Biochemist: The target is a DUF86 domain-containing protein from a Planctomycetota bacterium: MNIEEIRVKIDHLCDNLEKLAVIPQGSLAEFSSDFMHVDSAIHRLQTGIQALIDVASYVAARRGLPMARTSKDILANLERAGLLPAGSTDRFAPMLAFRNRVVHLYDRVDPGIVYRILTEERGDLRNLLDELLRLLED

The starting binder is a nanobody, numbered sequentially along its chain: EVQLVESGGGLVQAGGSLRLSCAASGSISNVFSMGWYRQAPGKQRVVVASIRLRIFTDYSNSVKGRFTISRDNAKNTVYLQMNSLKPEDTAVYYCWLWFFGSQKYWGQGTQVTVSS

The two are predicted to dock like this:
Amino acid sequence: MNIEEIRVKIDHLCDNLEKLAVIPQGSLAEFSSDFMHVDSAIHRLQTGIQALIDVASYVAARRGLPMARTSKDILANLERAGLLPAGSTDRFAPMLAFRNRVVHLYDRVDPGIVYRILTEERGDLRNLLDELLRLLED
Amino acid sequence: EVQLVESGGGLVQAGGSLRLSCAASGSISNVFSMGWYRQAPGKQRVVVASIRLRIFTDYSNSVKGRFTISRDNAKNTVYLQMNSLKPEDTAVYYCWLWFFGSQKYWGQGTQVTVSS
Repeated sequence: MNIEEIRVKIDHLCDNLEKLAVIPQGSLAEFSSDFMHVDSAIHRLQTGIQALIDVASYVAARRGLPMARTSKDILANLERAGLLPAGSTDRFAPMLAFRNRVVHLYDRVDPGIVYRILTEERGDLRNLLDELLRLLED
Repeated sequence: EVQLVESGGGLVQAGGSLRLSCAASGSISNVFSMGWYRQAPGKQRVVVASIRLRIFTDYSNSVKGRFTISRDNAKNTVYLQMNSLKPEDTAVYYCWLWFFGSQKYWGQGTQVTVSS
């Protein structure tokens, strides 16, 4: 993956974070009242999480870290190398689990689960992006 | 290549305000990070405020609540609003821009002097 591809993934992730913030989410009932709220949240979370993993993989490769077999191992390698704060892998685990659920069970993802990720876990996606940008900057 | 010119520095009494400007010679729409750092005589430079992408804004603890960074993409300009200035804020202030995948660009700096 080259530098231009990573730039595009970062821009996409930033766009997803902005749009996730404006999806009506004052309550589960409000969120679930329109399938477009749920579908947009699923799409933007899934593609945003994948973009973050791709950026993390790029950073790990630039730093000469061992090749990882899983997305969790990419983050664990960065954390073990002191490049991410302690606990970063565990904090992001719900997002990885959500992405895996959507990939395998797309038509059966419970809106309640999506709502919890959207409202309670999205901050970890944002925070990990910020950490990866710091590593790319210098 | 982008050139940066800082302005708005000067002498101000403690408790006063200044607004620094950093004019870029080209578009800042694609900037991934931008910010201000300062360097006082005999001290290491420190970052005082930064914007990364369009959603992350950070301030050093010494200026939080008193300084505000902002951008105007139409004018290709980054601002630092400095309120409640203290003598400890006396330094040369530099802006910087980073276009992802390239070197950072810095200006030549503007002097801020806060008298007691």

Where do they meet?

Structural biologist: On a helical face of the target, where I3, I6, I10, C14, L17, L129, L133 and L136 lie among charged residues such as R7, E18, R126, D130, R134 and E137. The structures and outcomes here are model predictions, plausible but untested.

Biochemist: What do N30D in the binder's CDR1 and D58N in CDR2 do?

Structural biologist: The mutant scores above the start, and both swaps stay. D58 paired with target R134 but sat near the negative D130. Neutral N58 trades that salt bridge for a hydrogen bond to D130, plausibly relieving repulsion. Position 30 only grazes target R7 either way, though neither swap is tested alone.

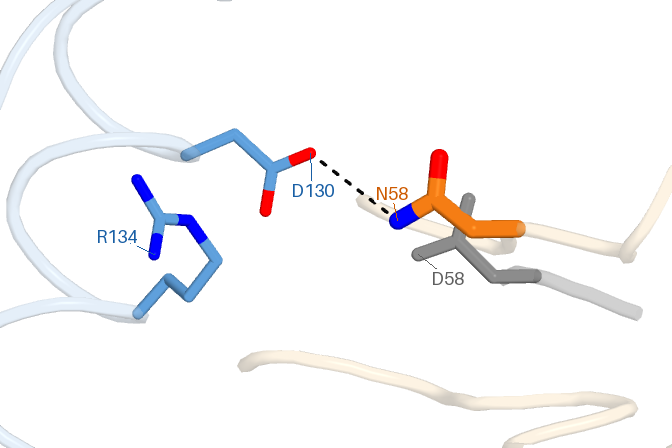
D58N beside target D130 and R134, with the old side chain gray, the new one orange and target residues blue. The close-ups each come from a single predicted structure, whose polar contacts are dashed; a bond that most other predictions lack is treated as absent in the text.

Biochemist: Now F56P in CDR2 with F100V in CDR3?

Structural biologist: This scores far below the best design so far. F56 spanned target R126, L129, D130 and L133, whereas proline reaches only R126. Valine keeps target I3 and R7 but loses I6, I10 and L136. Both swaps probably leave hydrophobic surface uncovered.

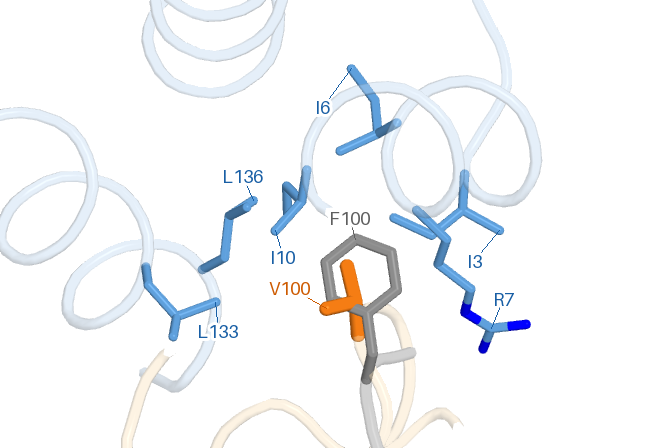
F100V with target I3, I6, R7, I10 and L136.

Biochemist: And V31A in CDR1 with W98F in CDR3?

Structural biologist: It scores about level, so neither is kept. Position 31 has no lasting target contact either way. F98 holds target E137 but loses L136, while binder F32 shifts from R7 and I10 toward L136 and E137, perhaps compensating.

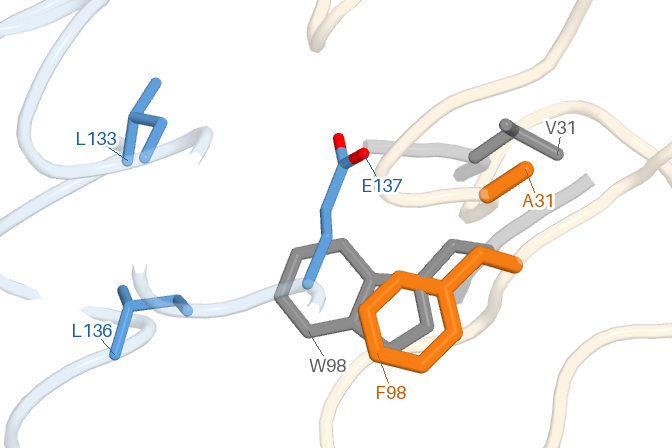
W98F and V31A with target L133, L136 and E137.

Biochemist: What about S33R in CDR1 with F100Q?

Structural biologist: That falls far below the best design so far, with no reliable placement on the target. S33 hydrogen-bonded to target E137, and F100 covered a largely hydrophobic patch. Arginine may be too bulky, or glutamine too polar.

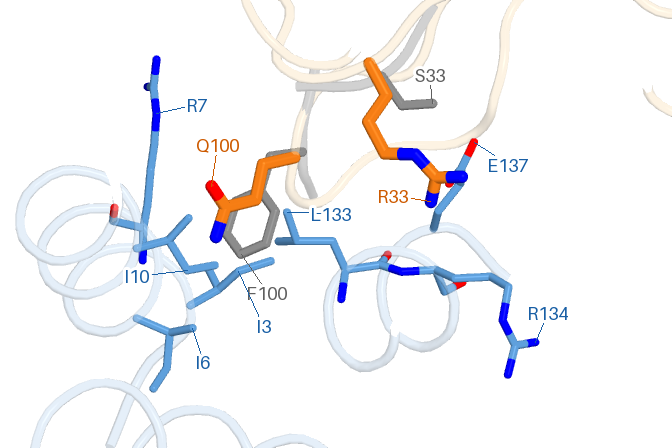
F100Q and S33R laid onto the earlier pose, near target I3, I10 and E137.

Biochemist: Suppose W98F comes with F32L in CDR1.

Structural biologist: That mutant is predicted to bind more tightly, and both swaps carry forward. F98 keeps tryptophan's contacts with target L136 and E137, and binder R52 now touches E137. L32 loses phenylalanine's contacts with target R7 and I10, so the contacts don't readily explain the gain.

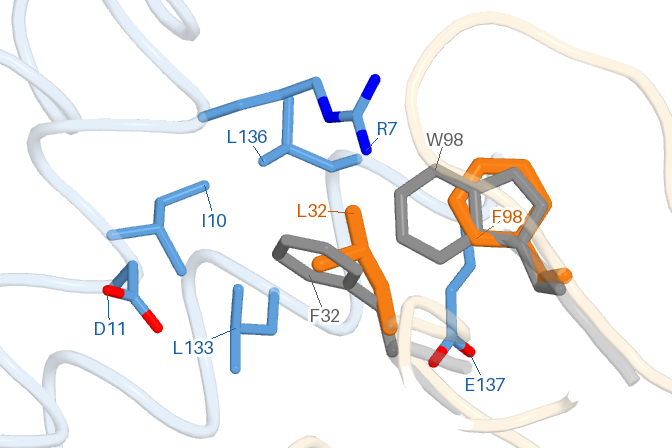
W98F and F32L with target R7, I10, L136 and E137.

Biochemist: Then F100L alone?

Structural biologist: It scores far above its parent and becomes the best design so far. In that parent, F100 touched target I3, R7 and I10. Leucine gives up I10 but adds I6 and L136. Binder L32 now settles against R7 and I10, and D30 makes a backbone hydrogen bond with R7. A smaller, branched hydrophobe seems to let both loops fit together.

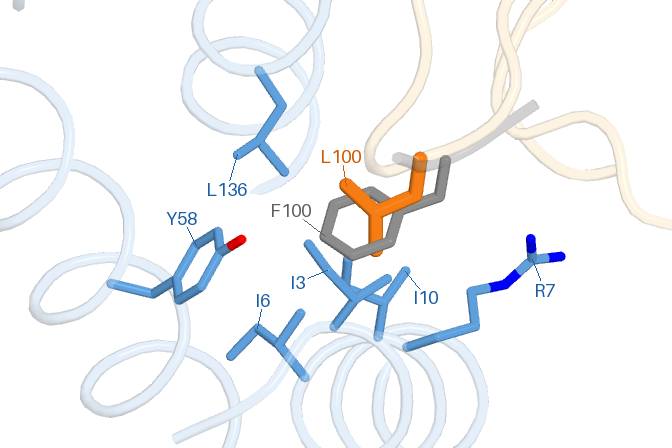
F100L with target I3, I6, R7, I10 and L136.

Biochemist: How about F98K and K104R, both in CDR3?

Structural biologist: Predicted binding is much weaker. K98 keeps target E137 but loses L136, and R104 only brushes E137, which K104 rested against. Binder D30 and L32 also leave target R7. Positive charge near E137 apparently can't replace the ring's packing.

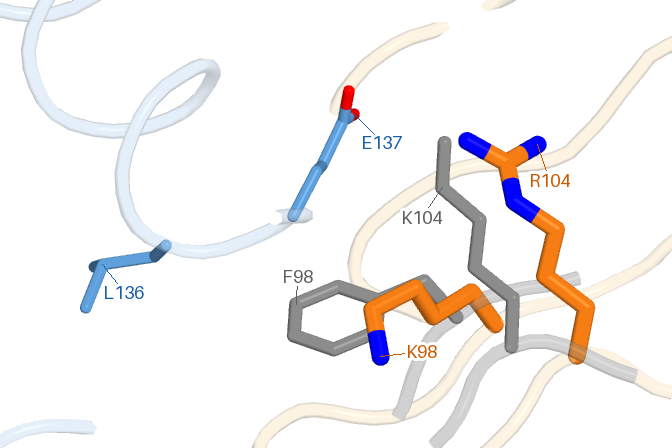
F98K and K104R with target L136 and E137.

Biochemist: And F56V by itself?

Structural biologist: It scores far below the best design so far. Valine touches only target D130, abandoning R126, L129 and L133. It is hydrophobic, but probably too short to span this patch.

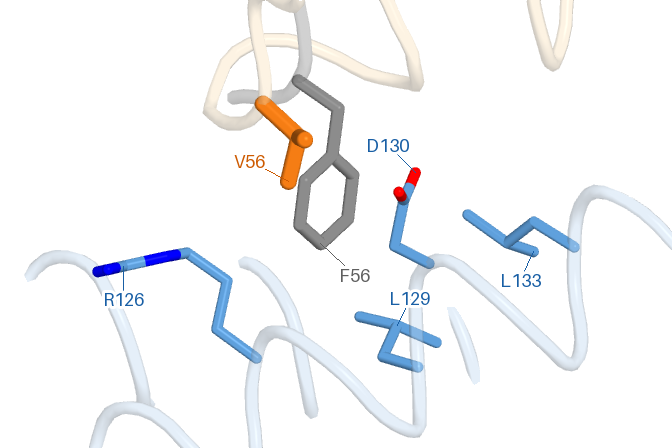
F56V with target R126, L129, D130 and L133.

Biochemist: What happens with R52N in CDR2 and L100M?

Structural biologist: The mutant scores far lower and finds no dependable docking position. R52 formed salt bridges with target D130 and E137, which short, neutral asparagine cannot do. Methionine may also fit the I3 and I6 patch less well than leucine, so the cause is unresolved.

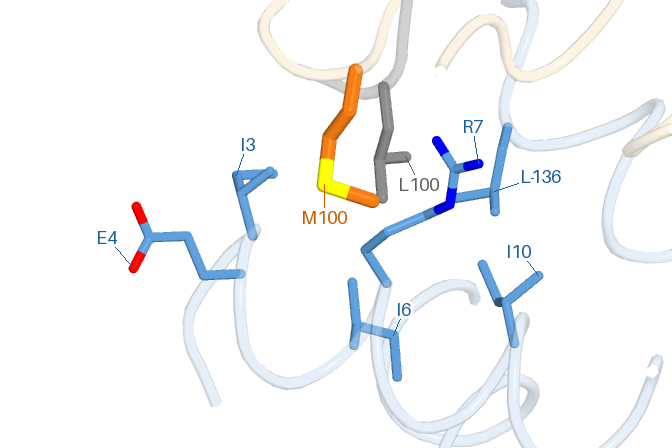
L100M laid onto the earlier pose, near target I3, I6, R7 and L136.

Biochemist: What does I55K do in CDR2?

Structural biologist: It is predicted to bind much more weakly. Isoleucine lay against target C14, L17 and E18, with a backbone hydrogen bond to R126. Lysine exchanges all that for a salt bridge to E18, and binder R52 loses its bridge to D130. An exposed ion pair seems a poor substitute for hydrophobic burial.

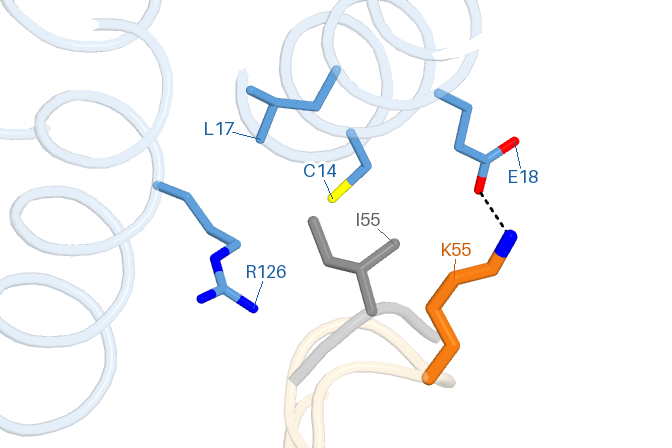
I55K with target C14, L17, E18 and R126.

Biochemist: L32E together with R52S?

Structural biologist: That lands far below the best design so far, and its placement is uncertain. L32 nestled among target R7, I10, L133 and L136, a mostly nonpolar setting likely to resist glutamate. Serine also removes R52's salt bridges, so either could be responsible.

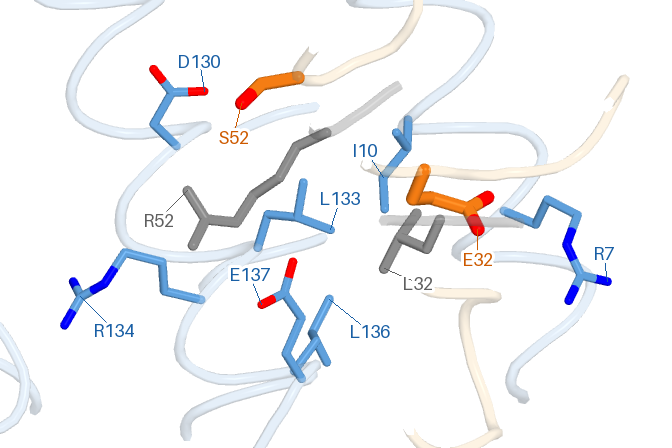
L32E and R52S with target I10, D130, L133, L136 and E137.

Biochemist: And L32K with L53F in CDR2?

Structural biologist: It scores far lower, without a trustworthy binding arrangement. Lysine brings charge to L32's hydrophobic site, while phenylalanine may crowd the space L53 filled against target I10, C14 and L133.

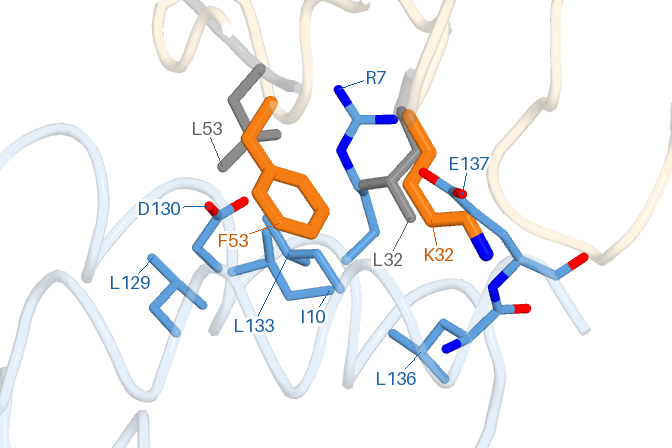
L53F and L32K laid onto the earlier pose, near target I10, L133 and L136.

Biochemist: What about F56H with G101V in CDR3?

Structural biologist: Much weaker binding is predicted. Histidine hydrogen-bonds to target D130 but loses R126, L129 and L133. Glycine scarcely reached target I3, and valine adds contacts with E4 and R7, but these apparently don't offset the lost packing.

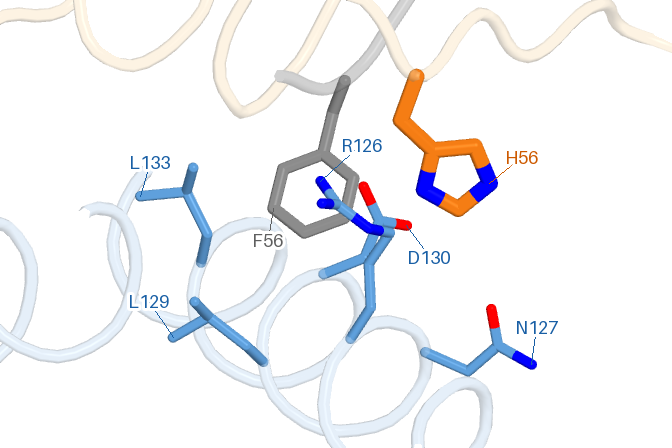
F56H with target R126, L129, D130 and L133.

Biochemist: Next, D30E with R54I in CDR2?

Structural biologist: The pair scores far below the best design so far. E30 retains the backbone hydrogen bond with target R7. R54 lay along target C14 and E18 and formed a salt bridge with E18, whereas isoleucine only skims both, making it the likelier cause.

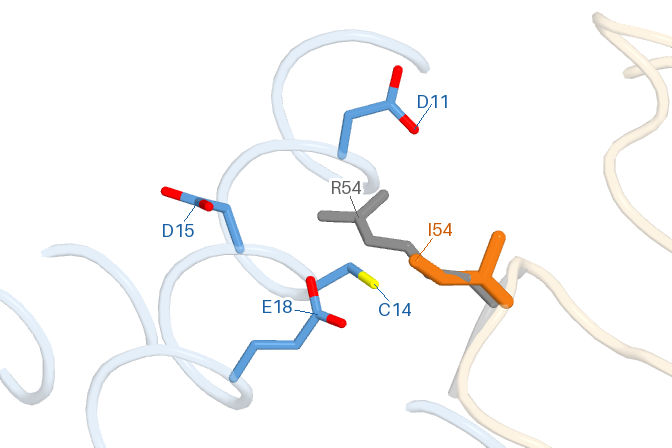
R54I with target D11, C14, D15 and E18.

Biochemist: And N58L alone?

Structural biologist: It scores below the best design so far, though the drop is more moderate. Leucine cannot make asparagine's hydrogen bond to target D130 and finds no stable contact instead. This spot seems to suit a neutral hydrogen-bond donor.

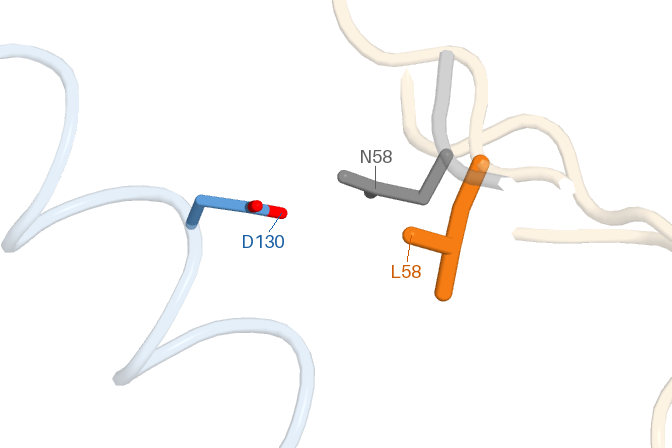
N58L beside target D130.

Biochemist: How do R54T and I55N fare together?

Structural biologist: They score far lower, and the model cannot place the binder with confidence. These short polar residues presumably sacrifice both the salt bridge to target E18 and the hydrophobic cover over C14 and L17.

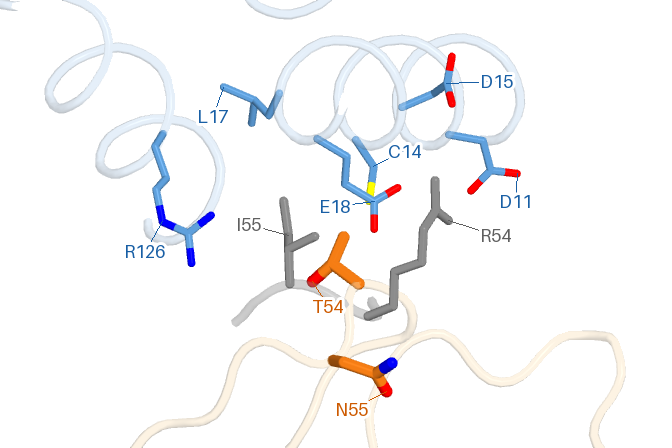
R54T and I55N laid onto the earlier pose, near target C14, L17 and E18.

Biochemist: What about F98L?

Structural biologist: The mutant is predicted to bind far more weakly. Leucine keeps target E137 but loses L136, and binder L32 and N58 lose R7 and D130 respectively. An aromatic ring may help seat the wider interface.

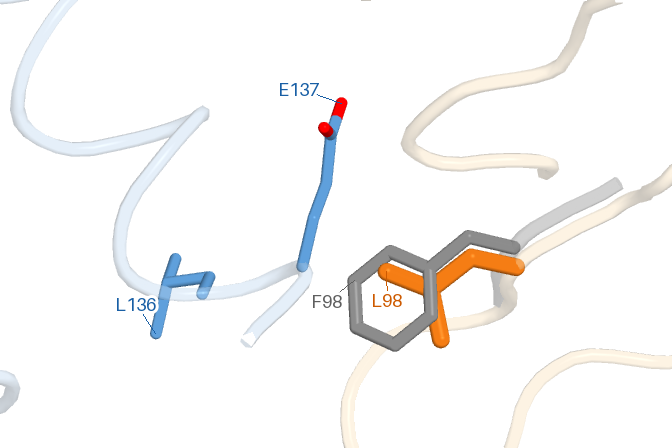
F98L with target L136 and E137.

Biochemist: And F56W with G101R?

Structural biologist: That scores far below the best design so far. Tryptophan keeps target R126 and L129 and reaches L17, but leaves D130 and L133, while binder I55 loses C14. R101 gains a salt bridge to target E4. The larger ring may displace its loop, though arginine could contribute too.

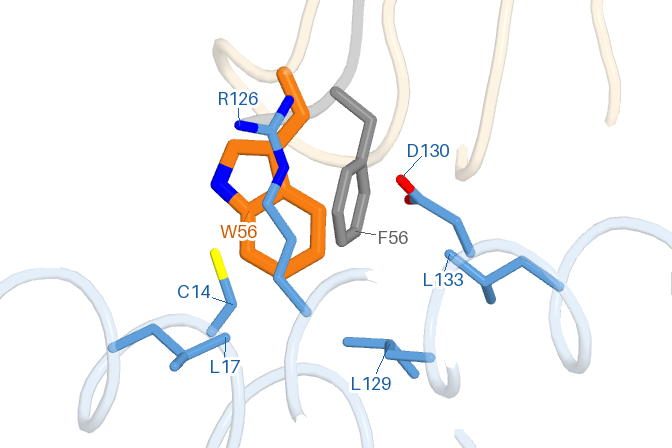
F56W with target C14, L17, R126, L129, D130 and L133.

Biochemist: Which design comes out best overall?

Structural biologist: The one carrying N30D, F32L, D58N, W98F and F100L. It scores far above the start, with a confidently predicted interface: EVQLVESGGGLVQAGGSLRLSCAASGSISDVLSMGWYRQAPGKQRVVVASIRLRIFTNYSNSVKGRFTISRDNAKNTVYLQMNSLKPEDTAVYYCWLFFLGSQKYWGQGTQVTVSS

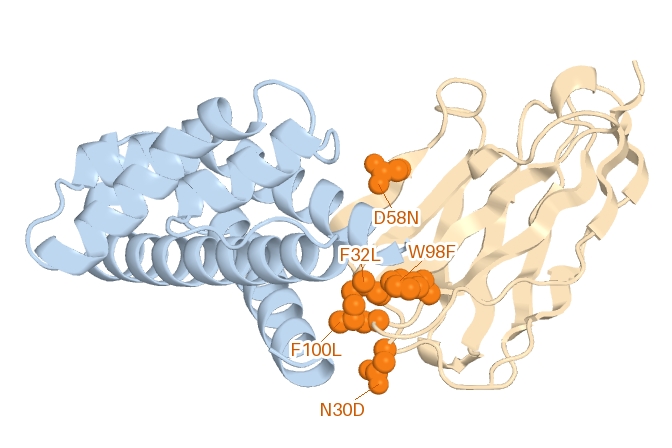
The final complex, with the target pale blue, the binder pale orange and side chains that differ from the start as orange spheres.

Biochemist: So what does this target want from a binder?

Structural biologist: The predictions favor closely fitted hydrophobes along its helices. On the binder, that means leucine at 100 against target I3, I6 and L136, isoleucine at 55 over C14 and L17, phenylalanine at 56 across L129 and L133, and an aromatic at 98 beside L136. Binder L32 and L53 fill the space around target I10 and L133, though the evidence for them comes from paired swaps.

Around that core, they favor partners for the target's acids: binder R52 for D130 and E137, R54 for E18, and small S33 for E137, again judged from paired swaps, plus neutral N58 for D130. They disfavor charge at the hydrophobic positions, shrinking the rings at 56 and 98, and giving up packing to gain a salt bridge or hydrogen bond.